# An antibody face for the helix and strand of PurS

The target is the bacterial PurS subunit of phosphoribosylformylglycinamidine synthase, an enzyme of purine biosynthesis. The site joins a helix carrying K52, K53, I56, V57, D60 and Q64 to a strand segment running from D74 to D78, with K6, W8 and K10 nearby. Its problem is mixed chemistry: greasy side chains sit among lysines and aspartates, so a binder must cover the former without leaving the latter unpaired.

The binder is an antibody Fv. H: marks its heavy chain and L: its light chain; unprefixed residues belong to the target. Numbering runs sequentially along each chain shown. Structures and rankings alike are computed: better and worse reflect predicted interface scores, not measured affinities.

Target sequence: MKAVVKIWLKNGVLDSQGKATYHTIRTMGYSDIVKDIKIDKLINIELNDIDKKTAIVKVDKMCQDMLVNTVIEDYSIDIV

Starting design: VH: EVQLVESGGGLVQPGGSLRLSCAASGFTLSNYLMHWVRQAPGKGLEWVASIYANDGDTSYADSVKGRFTISADTSKNTAYLQMNSLRAEDTAVYYCARGNPPGYYSVSGPGLAYWGQGTLVTVSS VL: DIQMTQSPSSLSASVGDRVTITCRASQSEYIRVAWYQQKPGSAPSLLIYSDDSLQSGVPSRFSGSRSGTDFTLTISSLQPEDFATYYCQQQDYDNRLTFGQGTKVEIK

Computed backbone of the complex, before any changes:
Amino acid sequence: MKAVVKIWLKNGVLDSQGKATYHTIRTMGYSDIVKDIKIDKLINIELNDIDKKTAIVKVDKMCQDMLVNTVIEDYSIDIV
Amino acid sequence: EVQLVESGGGLVQPGGSLRLSCAASGFTLSNYLMHWVRQAPGKGLEWVASIYANDGDTSYADSVKGRFTISADTSKNTAYLQMNSLRAEDTAVYYCARGNPPGYYSVSGPGLAYWGQGTLVTVSS
Amino acid sequence: DIQMTQSPSSLSASVGDRVTITCRASQSEYIRVAWYQQKPGSAPSLLIYSDDSLQSGVPSRFSGSRSGTDFTLTISSLQPEDFATYYCQQQDYDNRLTFGQGTKVEIK
Repeated sequence: MKAVVKIWLKNGVLDSQGKATYHTIRTMGYSDIVKDIKIDKLINIELNDIDKKTAIVKVDKMCQDMLVNTVIEDYSIDIV
Repeated sequence: EVQLVESGGGLVQPGGSLRLSCAASGFTLSNYLMHWVRQAPGKGLEWVASIYANDGDTSYADSVKGRFTISADTSKNTAYLQMNSLRAEDTAVYYCARGNPPGYYSVSGPGLAYWGQGTLVTVSS
Repeated sequence: DIQMTQSPSSLSASVGDRVTITCRASQSEYIRVAWYQQKPGSAPSLLIYSDDSLQSGVPSRFSGSRSGTDFTLTISSLQPEDFATYYCQQQDYDNRLTFGQGTKVEIK
């Protein structure tokens, strides 16, 4: 089984990489169609086959302990 | 712009049925956990049901289980609440709300940031 | 189902007061709490999610915290527009939601 963790910056937190990427894309000639660029993270975690609820609980603990900076980031977990 | 618009409320007799609709715009409904929350006149908020339309997963409050059915039509970007065997205690304003962010499960998602205006259901003889 | 016991049911306060509202969950682990403000005739408005995260556009005088099964909403300096009813809400791992009973904050 696999867990997919999506991580993005909380609203009001500056996305420096996204802003820099956005600026570059606009100077390349895409300013008529690109309104914004945001950079998010996606973490794929291969898991042994276990109960889905147990997997969510354990992956959530990994997120809180290490994978996510919960001061500046939000996240979601899907088990696929 | 994210919008949720409830419809289908009205007056119905005890034992009757009613179907509520929640028309969504500005996002793809099947990517979000969608909820129905009700509020009886002068009372607090009560969760009723949830659906994750991407895989059809549903949850119901014990007070409505077996009587209400939540569903979605992804081609119309609309969620529904079929309410059967209505009782006087089901009288409430019914809101639909979207969980934020997208995904089946979110332990740190932002709660219910988007709500509709509500639709009134009155169950009275 | 997880019970959310909210207290007080009502309180009276003056502009500028520090206001504290508490919810106690019947279970100790693996829940997240959101806080909502509701004014008469309107849908609830999200203030705090995931225990202590401030929703976009919400004034910084609102804050959330947790200690074990106790969850707290604090308004550091009450403003005239803050007279409303407040609800806590939890979501469990089975996507079931439970609201507290509400706290009406009234002008003294």

The model gives no reliable placement for this starting Fv, so its contacts can't be read. It serves as the first running best.

## The light chain beside the helix

The first design makes one replacement in CDR-L1, L:Y30->R. What the tyrosine touched is unknown. The arginine version is a poorer predicted binder, and the running best stays as it was. Its pose is no more trustworthy, so the contacts offer no explanation.

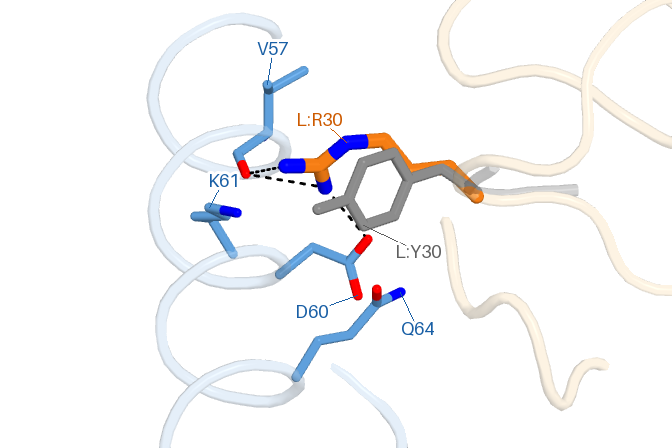
Close-up of L:Y30->R, with the old binder laid onto the new pose; the old side chain is gray, the new one orange, and target residues V57, D60, K61 and Q64 are blue. The close-ups each come from a single predicted structure, whose polar contacts are dashed; the description keeps to bonds found in a majority of the models.

## CDR-H3 along the strand

Next come H:P101->T and H:Y105->F in CDR-H3, with L:S53->R in CDR-L2. The old contacts are again unreadable. This design is expected to enhance affinity, and all three replacements are carried forward. Now a pose emerges: H:T101 rests on W8, while H:F105 covers I56, D60 and I77 and pairs backbone to backbone with I77. L:R53 forms a salt bridge with D74, though it also lies against K10, a like charge. Phenylalanine's nonpolar ring probably suits the isoleucines, but the credit is shared.

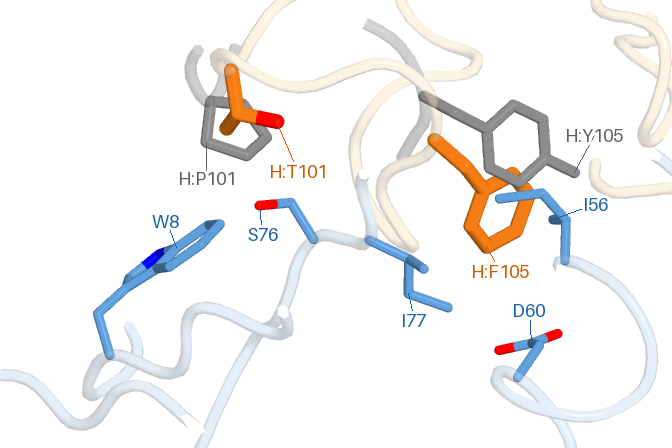
Close-up of H:Y105->F and H:P101->T near W8, I56, D60, S76 and I77.

H:V107->S is tried alone. The valine packs against D74 and Y75 and shares a backbone-backbone hydrogen bond with Y75. Predicted affinity is higher with serine, which joins the running best. The backbone pairing and the packing on Y75 remain, and the serine side chain adds hydrogen bonds to D74 and to the backbone of Y75. Elsewhere, L:R32 gives up a salt bridge with D60. The likely gain is polarity: serine can hydrogen-bond through its side chain, and valine cannot.

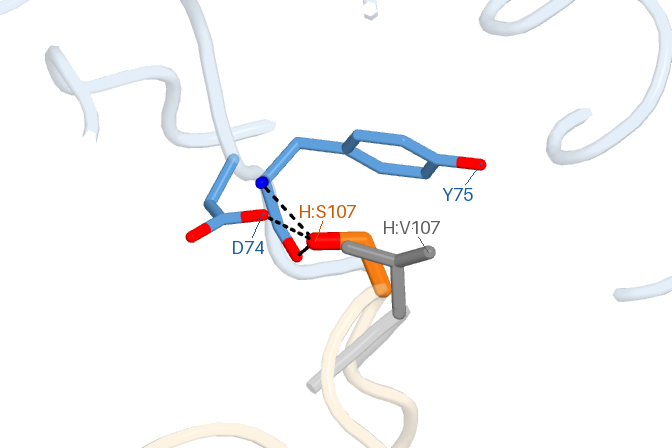
Close-up of H:V107->S beside D74 and Y75.

## Where the heavy and light loops meet the target

The following design pairs H:Y52->N in CDR-H2 with H:F105->M. H:Y52 packs on D78 and hydrogen-bonds to it; H:F105 holds I56, D60 and I77 as before. The pair is much less likely to bind, by the model, and is dropped. Neither new residue has a dependable pose. Both replacements remove an aromatic ring, which may matter, but the two effects can't be separated.

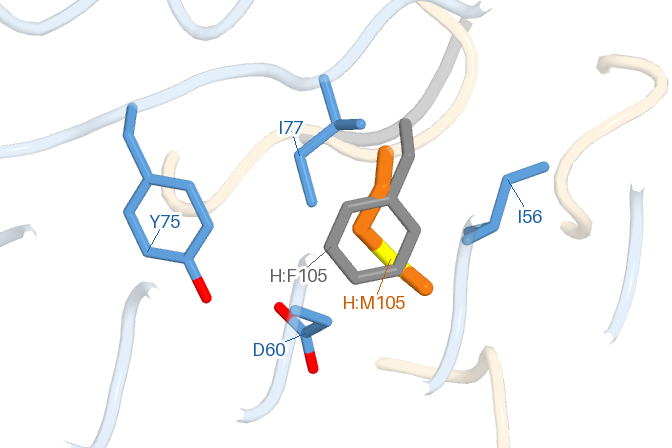
Close-up of H:F105->M near I56, D60, Y75 and I77.

Another design combines H:F105->T, L:R53->H and L:Y93->F. Besides the phenylalanine contacts, this touches the L:R53 salt bridge with D74 and L:Y93 in CDR-L3, which packs on K53, I56, V57 and D60 and hydrogen-bonds to D60. Predicted affinity is far lower, and the running best stands. The interface is no longer clearly resolved. Threonine's smaller, more polar side chain is probably a weaker partner for I56 and I77, but any of the three changes could be responsible.

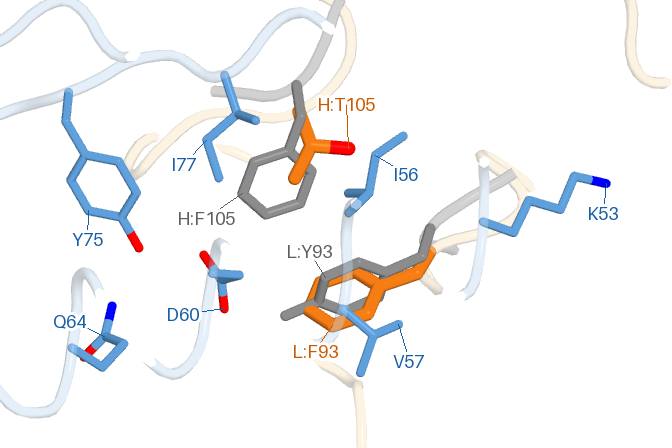
Close-up of L:Y93->F and H:F105->T near K53, I56, V57, D60, Q64, Y75 and I77.

H:P102->A, H:S107->Y and L:D94->L arrive together. H:P102 only grazes S76, H:S107 makes its bonds to D74 and Y75, and L:D94 packs on K53 and forms a salt bridge with it. This is a far poorer predicted binder and goes no further. No trustworthy pose shows what the new residues do. Uncharged leucine cannot replace the salt bridge to K53, a plausible part of the loss.

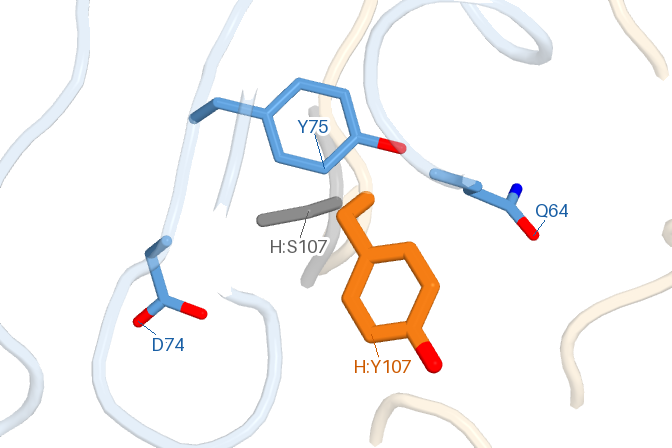
Close-up of H:S107->Y near Q64, D74 and Y75.

## Charged and aromatic partners

Now H:P102->E is joined by H:P110->S. The first proline still grazes S76; the second has no steady contact with the target. The design is more likely to bind, by the model, and both replacements are kept. H:E102 lies at the edge of K6 and S76, while H:S110 remains without steady contact. H:S106 gains packing on S76 and a hydrogen bond to the backbone of Y75, as L:R53 loses its packing on K10. An acid near K6 is a sensible charge match, though the pair was tested together.

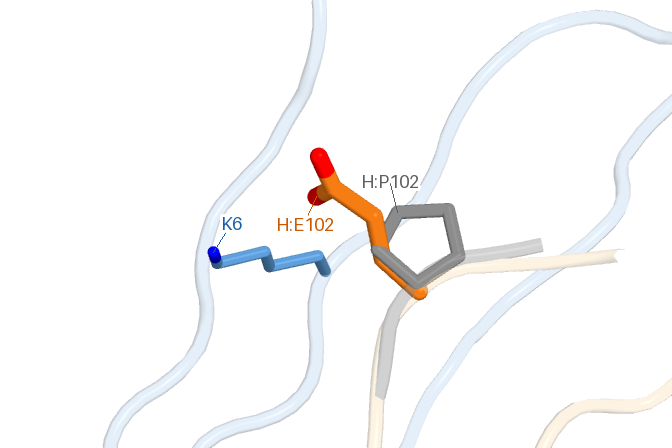
Close-up of H:P102->E beside K6.

H:Y52->W, H:Y104->F and L:D94->P form the next set. H:Y52 contacts D78 as described, H:Y104 packs on K52 and I56 with a backbone hydrogen bond to D78, and L:D94 pairs with K53. The combination is expected to reduce affinity greatly, so none of it is retained. H:W52 merely brushes K52, H:F104 keeps its packing but not the bond to D78, and L:P94 has no steady contact. H:F105 gains packing on Y75, but H:S106 loses its contacts with Y75 and S76, and L:Y93 leaves V57. The lost polar and charged pairings probably contribute.

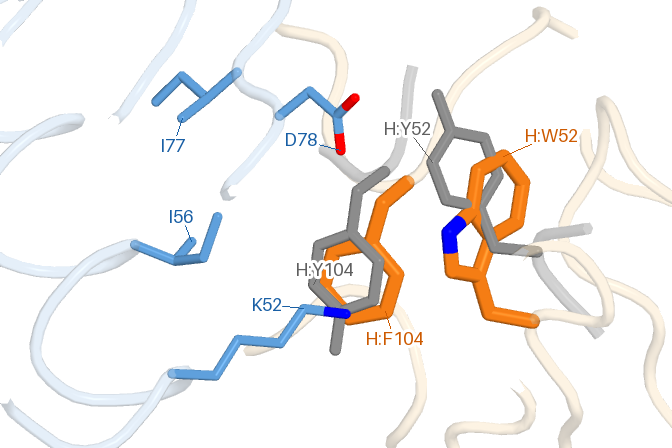
Close-up of H:Y104->F and H:Y52->W near K52, I56, I77 and D78.

## CDR-L1 and the helix acid

L:Y30->R returns, this time on the improved background and alongside L:I31->L. The tyrosine packs on V57; L:I31 makes no steady contact. The result is a better predicted binder, and both changes enter the running best. L:R30 packs on D60 and Q64, forms a salt bridge with D60 and hydrogen-bonds to Y75, while L:L31 still lacks steady contact. Opposite charges likely help here. Why arginine fared worse at the outset is unresolved, since both the background and the companion differ.

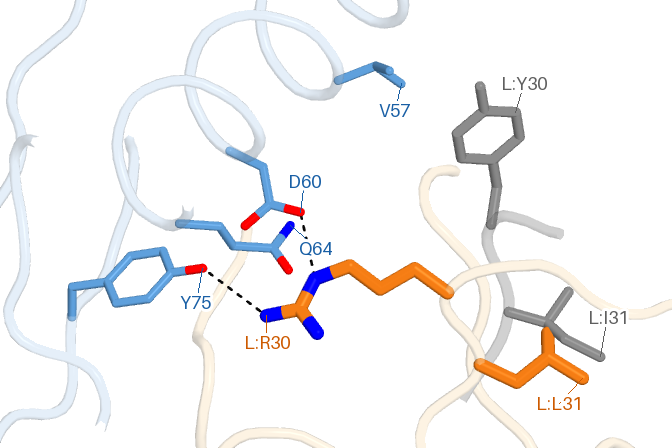
Close-up of L:Y30->R and L:I31->L near V57, D60, Q64 and Y75.

H:F105->H comes with H:S108->F. H:F105 keeps its established contacts, and H:S108 just reaches W8 and D74. Predicted affinity falls sharply, and the running best is unchanged. Yet H:H105 preserves the phenylalanine's contacts and adds a hydrogen bond to D60, and H:F108 packs on W8 and D74. H:Y104 also gains a backbone pairing with I77, and L:Y93 packs on K53. Against this, H:S106 loses its bond to the Y75 backbone, and L:R30 loses both its salt bridge with D60 and its bond to Y75. The broken charge pair may weigh heavily, but the contacts don't settle it.

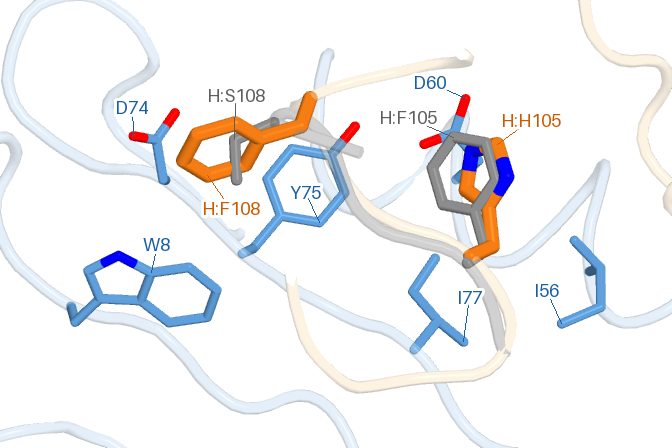
Close-up of H:F105->H and H:S108->F near W8, I56, D60, D74, Y75 and I77.

H:S107->E and L:Y93->F are then combined. The serine bonds to D74 and Y75; the tyrosine packs on I56, V57 and D60 and hydrogen-bonds to D60. By the model, this design is much less likely to bind, and it is set aside. H:E107 keeps the backbone pairing and packing at Y75 but puts a negative charge near D74. L:F93 retains the packing and loses the hydrogen bond. Repulsion between the acids is a likely cost, though not an isolated one.

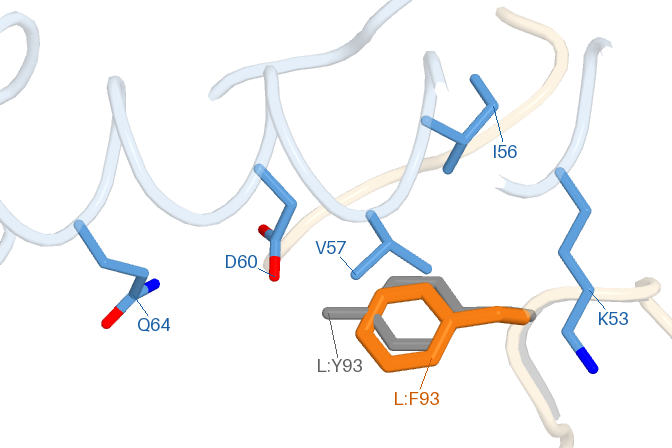
Close-up of L:Y93->F near K53, I56, V57, D60 and Q64.

H:G103->Y is paired with L:Y93->N. The glycine skims S76, I77 and D78, and L:Y93 has the contacts just described. The pair is a far poorer predicted binder and is not adopted. Neither replacement has a reliable pose. Tyrosine's bulk may not fit where glycine sat, but the asparagine could equally be at fault.

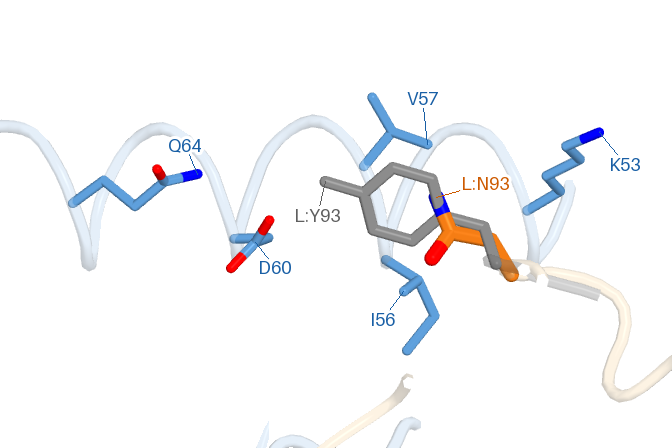
Close-up of L:Y93->N, laid onto the earlier design's pose, near K53, I56, V57, D60 and Q64.

## The W8 edge and the polar center

H:T101->D appears with L:N95->P. At this stage neither old residue has steady contact with the target. Predicted affinity is higher, and both replacements are carried forward. H:D101 packs on W8, while L:P95 remains without steady contact. Some interactions vanish: the H:S106 bond to the Y75 backbone, the H:S107 bond to D74, and L:R30 packing on Q64. The contacts therefore don't clearly explain the improvement.

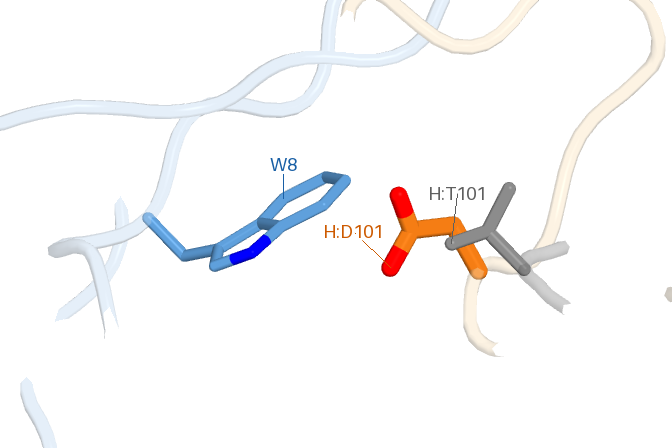
Close-up of H:T101->D beside W8.

H:D101->G and L:R30->I are tested together. The aspartate packs on W8, and the arginine engages D60 and Y75. The outcome is a large predicted loss of affinity, leaving the running best in place. Neither new residue makes steady contact, and H:E102 loses a salt bridge with K6, although H:S107 regains its bond to D74. Isoleucine has no charge to offer D60, a probable contributor.

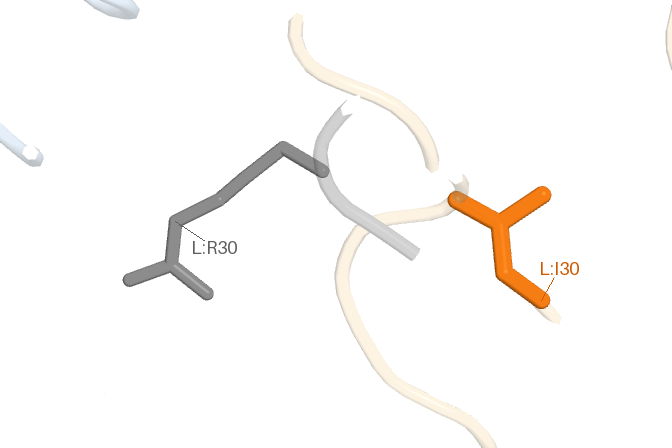
Close-up of L:R30->I, with the old binder laid onto the new pose; no target residue is close enough to be drawn.

H:S107->G and H:S108->G trim two neighboring serines. H:S107 packs on Y75 and bonds to its backbone through both side chain and backbone; H:S108 hydrogen-bonds to D74. The double replacement is expected to reduce affinity and is not kept. H:G107 retains only the backbone pairing, and H:G108 has no steady contact, while the backbone of H:E102 gains a bond to S76. Glycine lacks serine's hydroxyl, which likely accounts for some of the deficit.

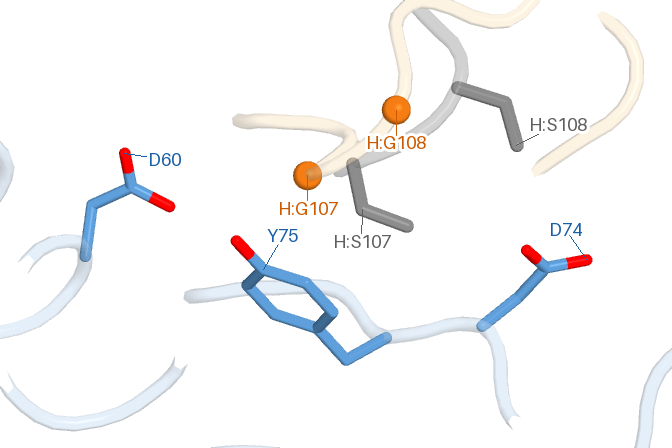
Close-up of H:S107->G and H:S108->G near D60, D74 and Y75.

L:Y93->L stands alone. The tyrosine still packs on I56, V57 and D60 and hydrogen-bonds to D60. Leucine makes a far poorer predicted binder, and the running best holds. It packs only on V57; L:R30 loses its bond to Y75, though H:S107 gains one to D74. Leucine has neither the aromatic ring nor the hydroxyl, and here no companion change shares the blame.

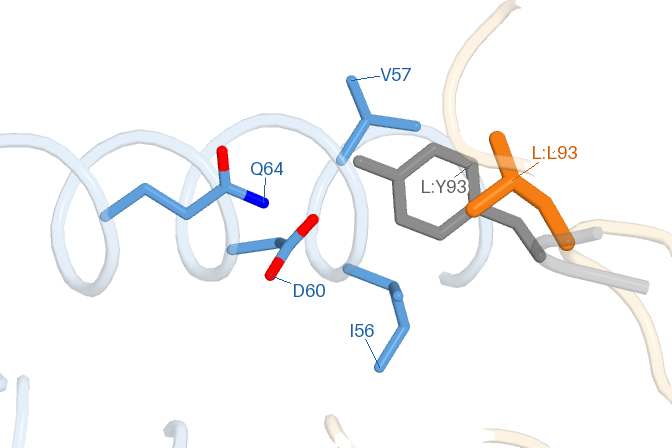
Close-up of L:Y93->L near I56, V57, D60 and Q64.

## The assembled interface

The overall best is the design that introduced H:T101->D and L:N95->P, on top of every replacement kept before it. It is predicted to be far better than the start, with a confident modelled interface.

Best design: VH: EVQLVESGGGLVQPGGSLRLSCAASGFTLSNYLMHWVRQAPGKGLEWVASIYANDGDTSYADSVKGRFTISADTSKNTAYLQMNSLRAEDTAVYYCARGNDEGYFSSSGSGLAYWGQGTLVTVSS VL: DIQMTQSPSSLSASVGDRVTITCRASQSERLRVAWYQQKPGSAPSLLIYSDDRLQSGVPSRFSGSRSGTDFTLTISSLQPEDFATYYCQQQDYDPRLTFGQGTKVEIK

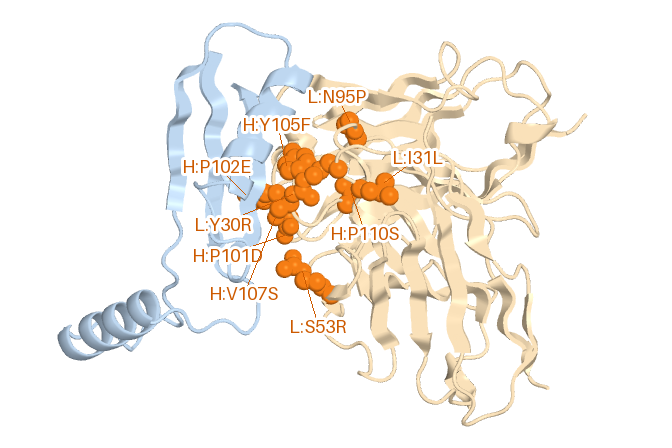
The whole complex, with the target pale blue, the binder pale orange, and side chains that differ from the start shown as orange spheres.

## What this target wants from a binder

The predictions favor a polar aromatic at L:93, where tyrosine covers I56 and V57 and bonds to D60. This is the firmest lesson, because leucine fails there on its own; phenylalanine and asparagine also fare badly, but in company. At H:105 they favor phenylalanine against I56 and I77. Methionine, threonine and histidine all accompany large losses, always with other changes, and histidine shows that keeping the contacts is not enough.

At H:107, a small hydroxyl side chain suits D74 and Y75. Serine beats valine in isolation, while tyrosine, glutamate and glycine appear only in weaker combinations. Serine also looks preferable at H:108, and tyrosine at H:52 and H:104, on similarly shared evidence.

Charge should be matched. The model places H:D55 and H:D57 in salt bridges with K52, H:E102 with K6, L:R30 with D60, and L:R53 with D74, despite the nearby K10. The two CDR-H2 aspartates were never varied, and the benefit of arginine at L:30 seems to depend on its surroundings. Aspartate at H:101 is favored beside W8, for reasons the contacts leave open.

What the predictions advise against is an acid facing D74, bulk at H:103, and uncharged replacements for L:D94 near K53, though each of these cautions rests on combined changes.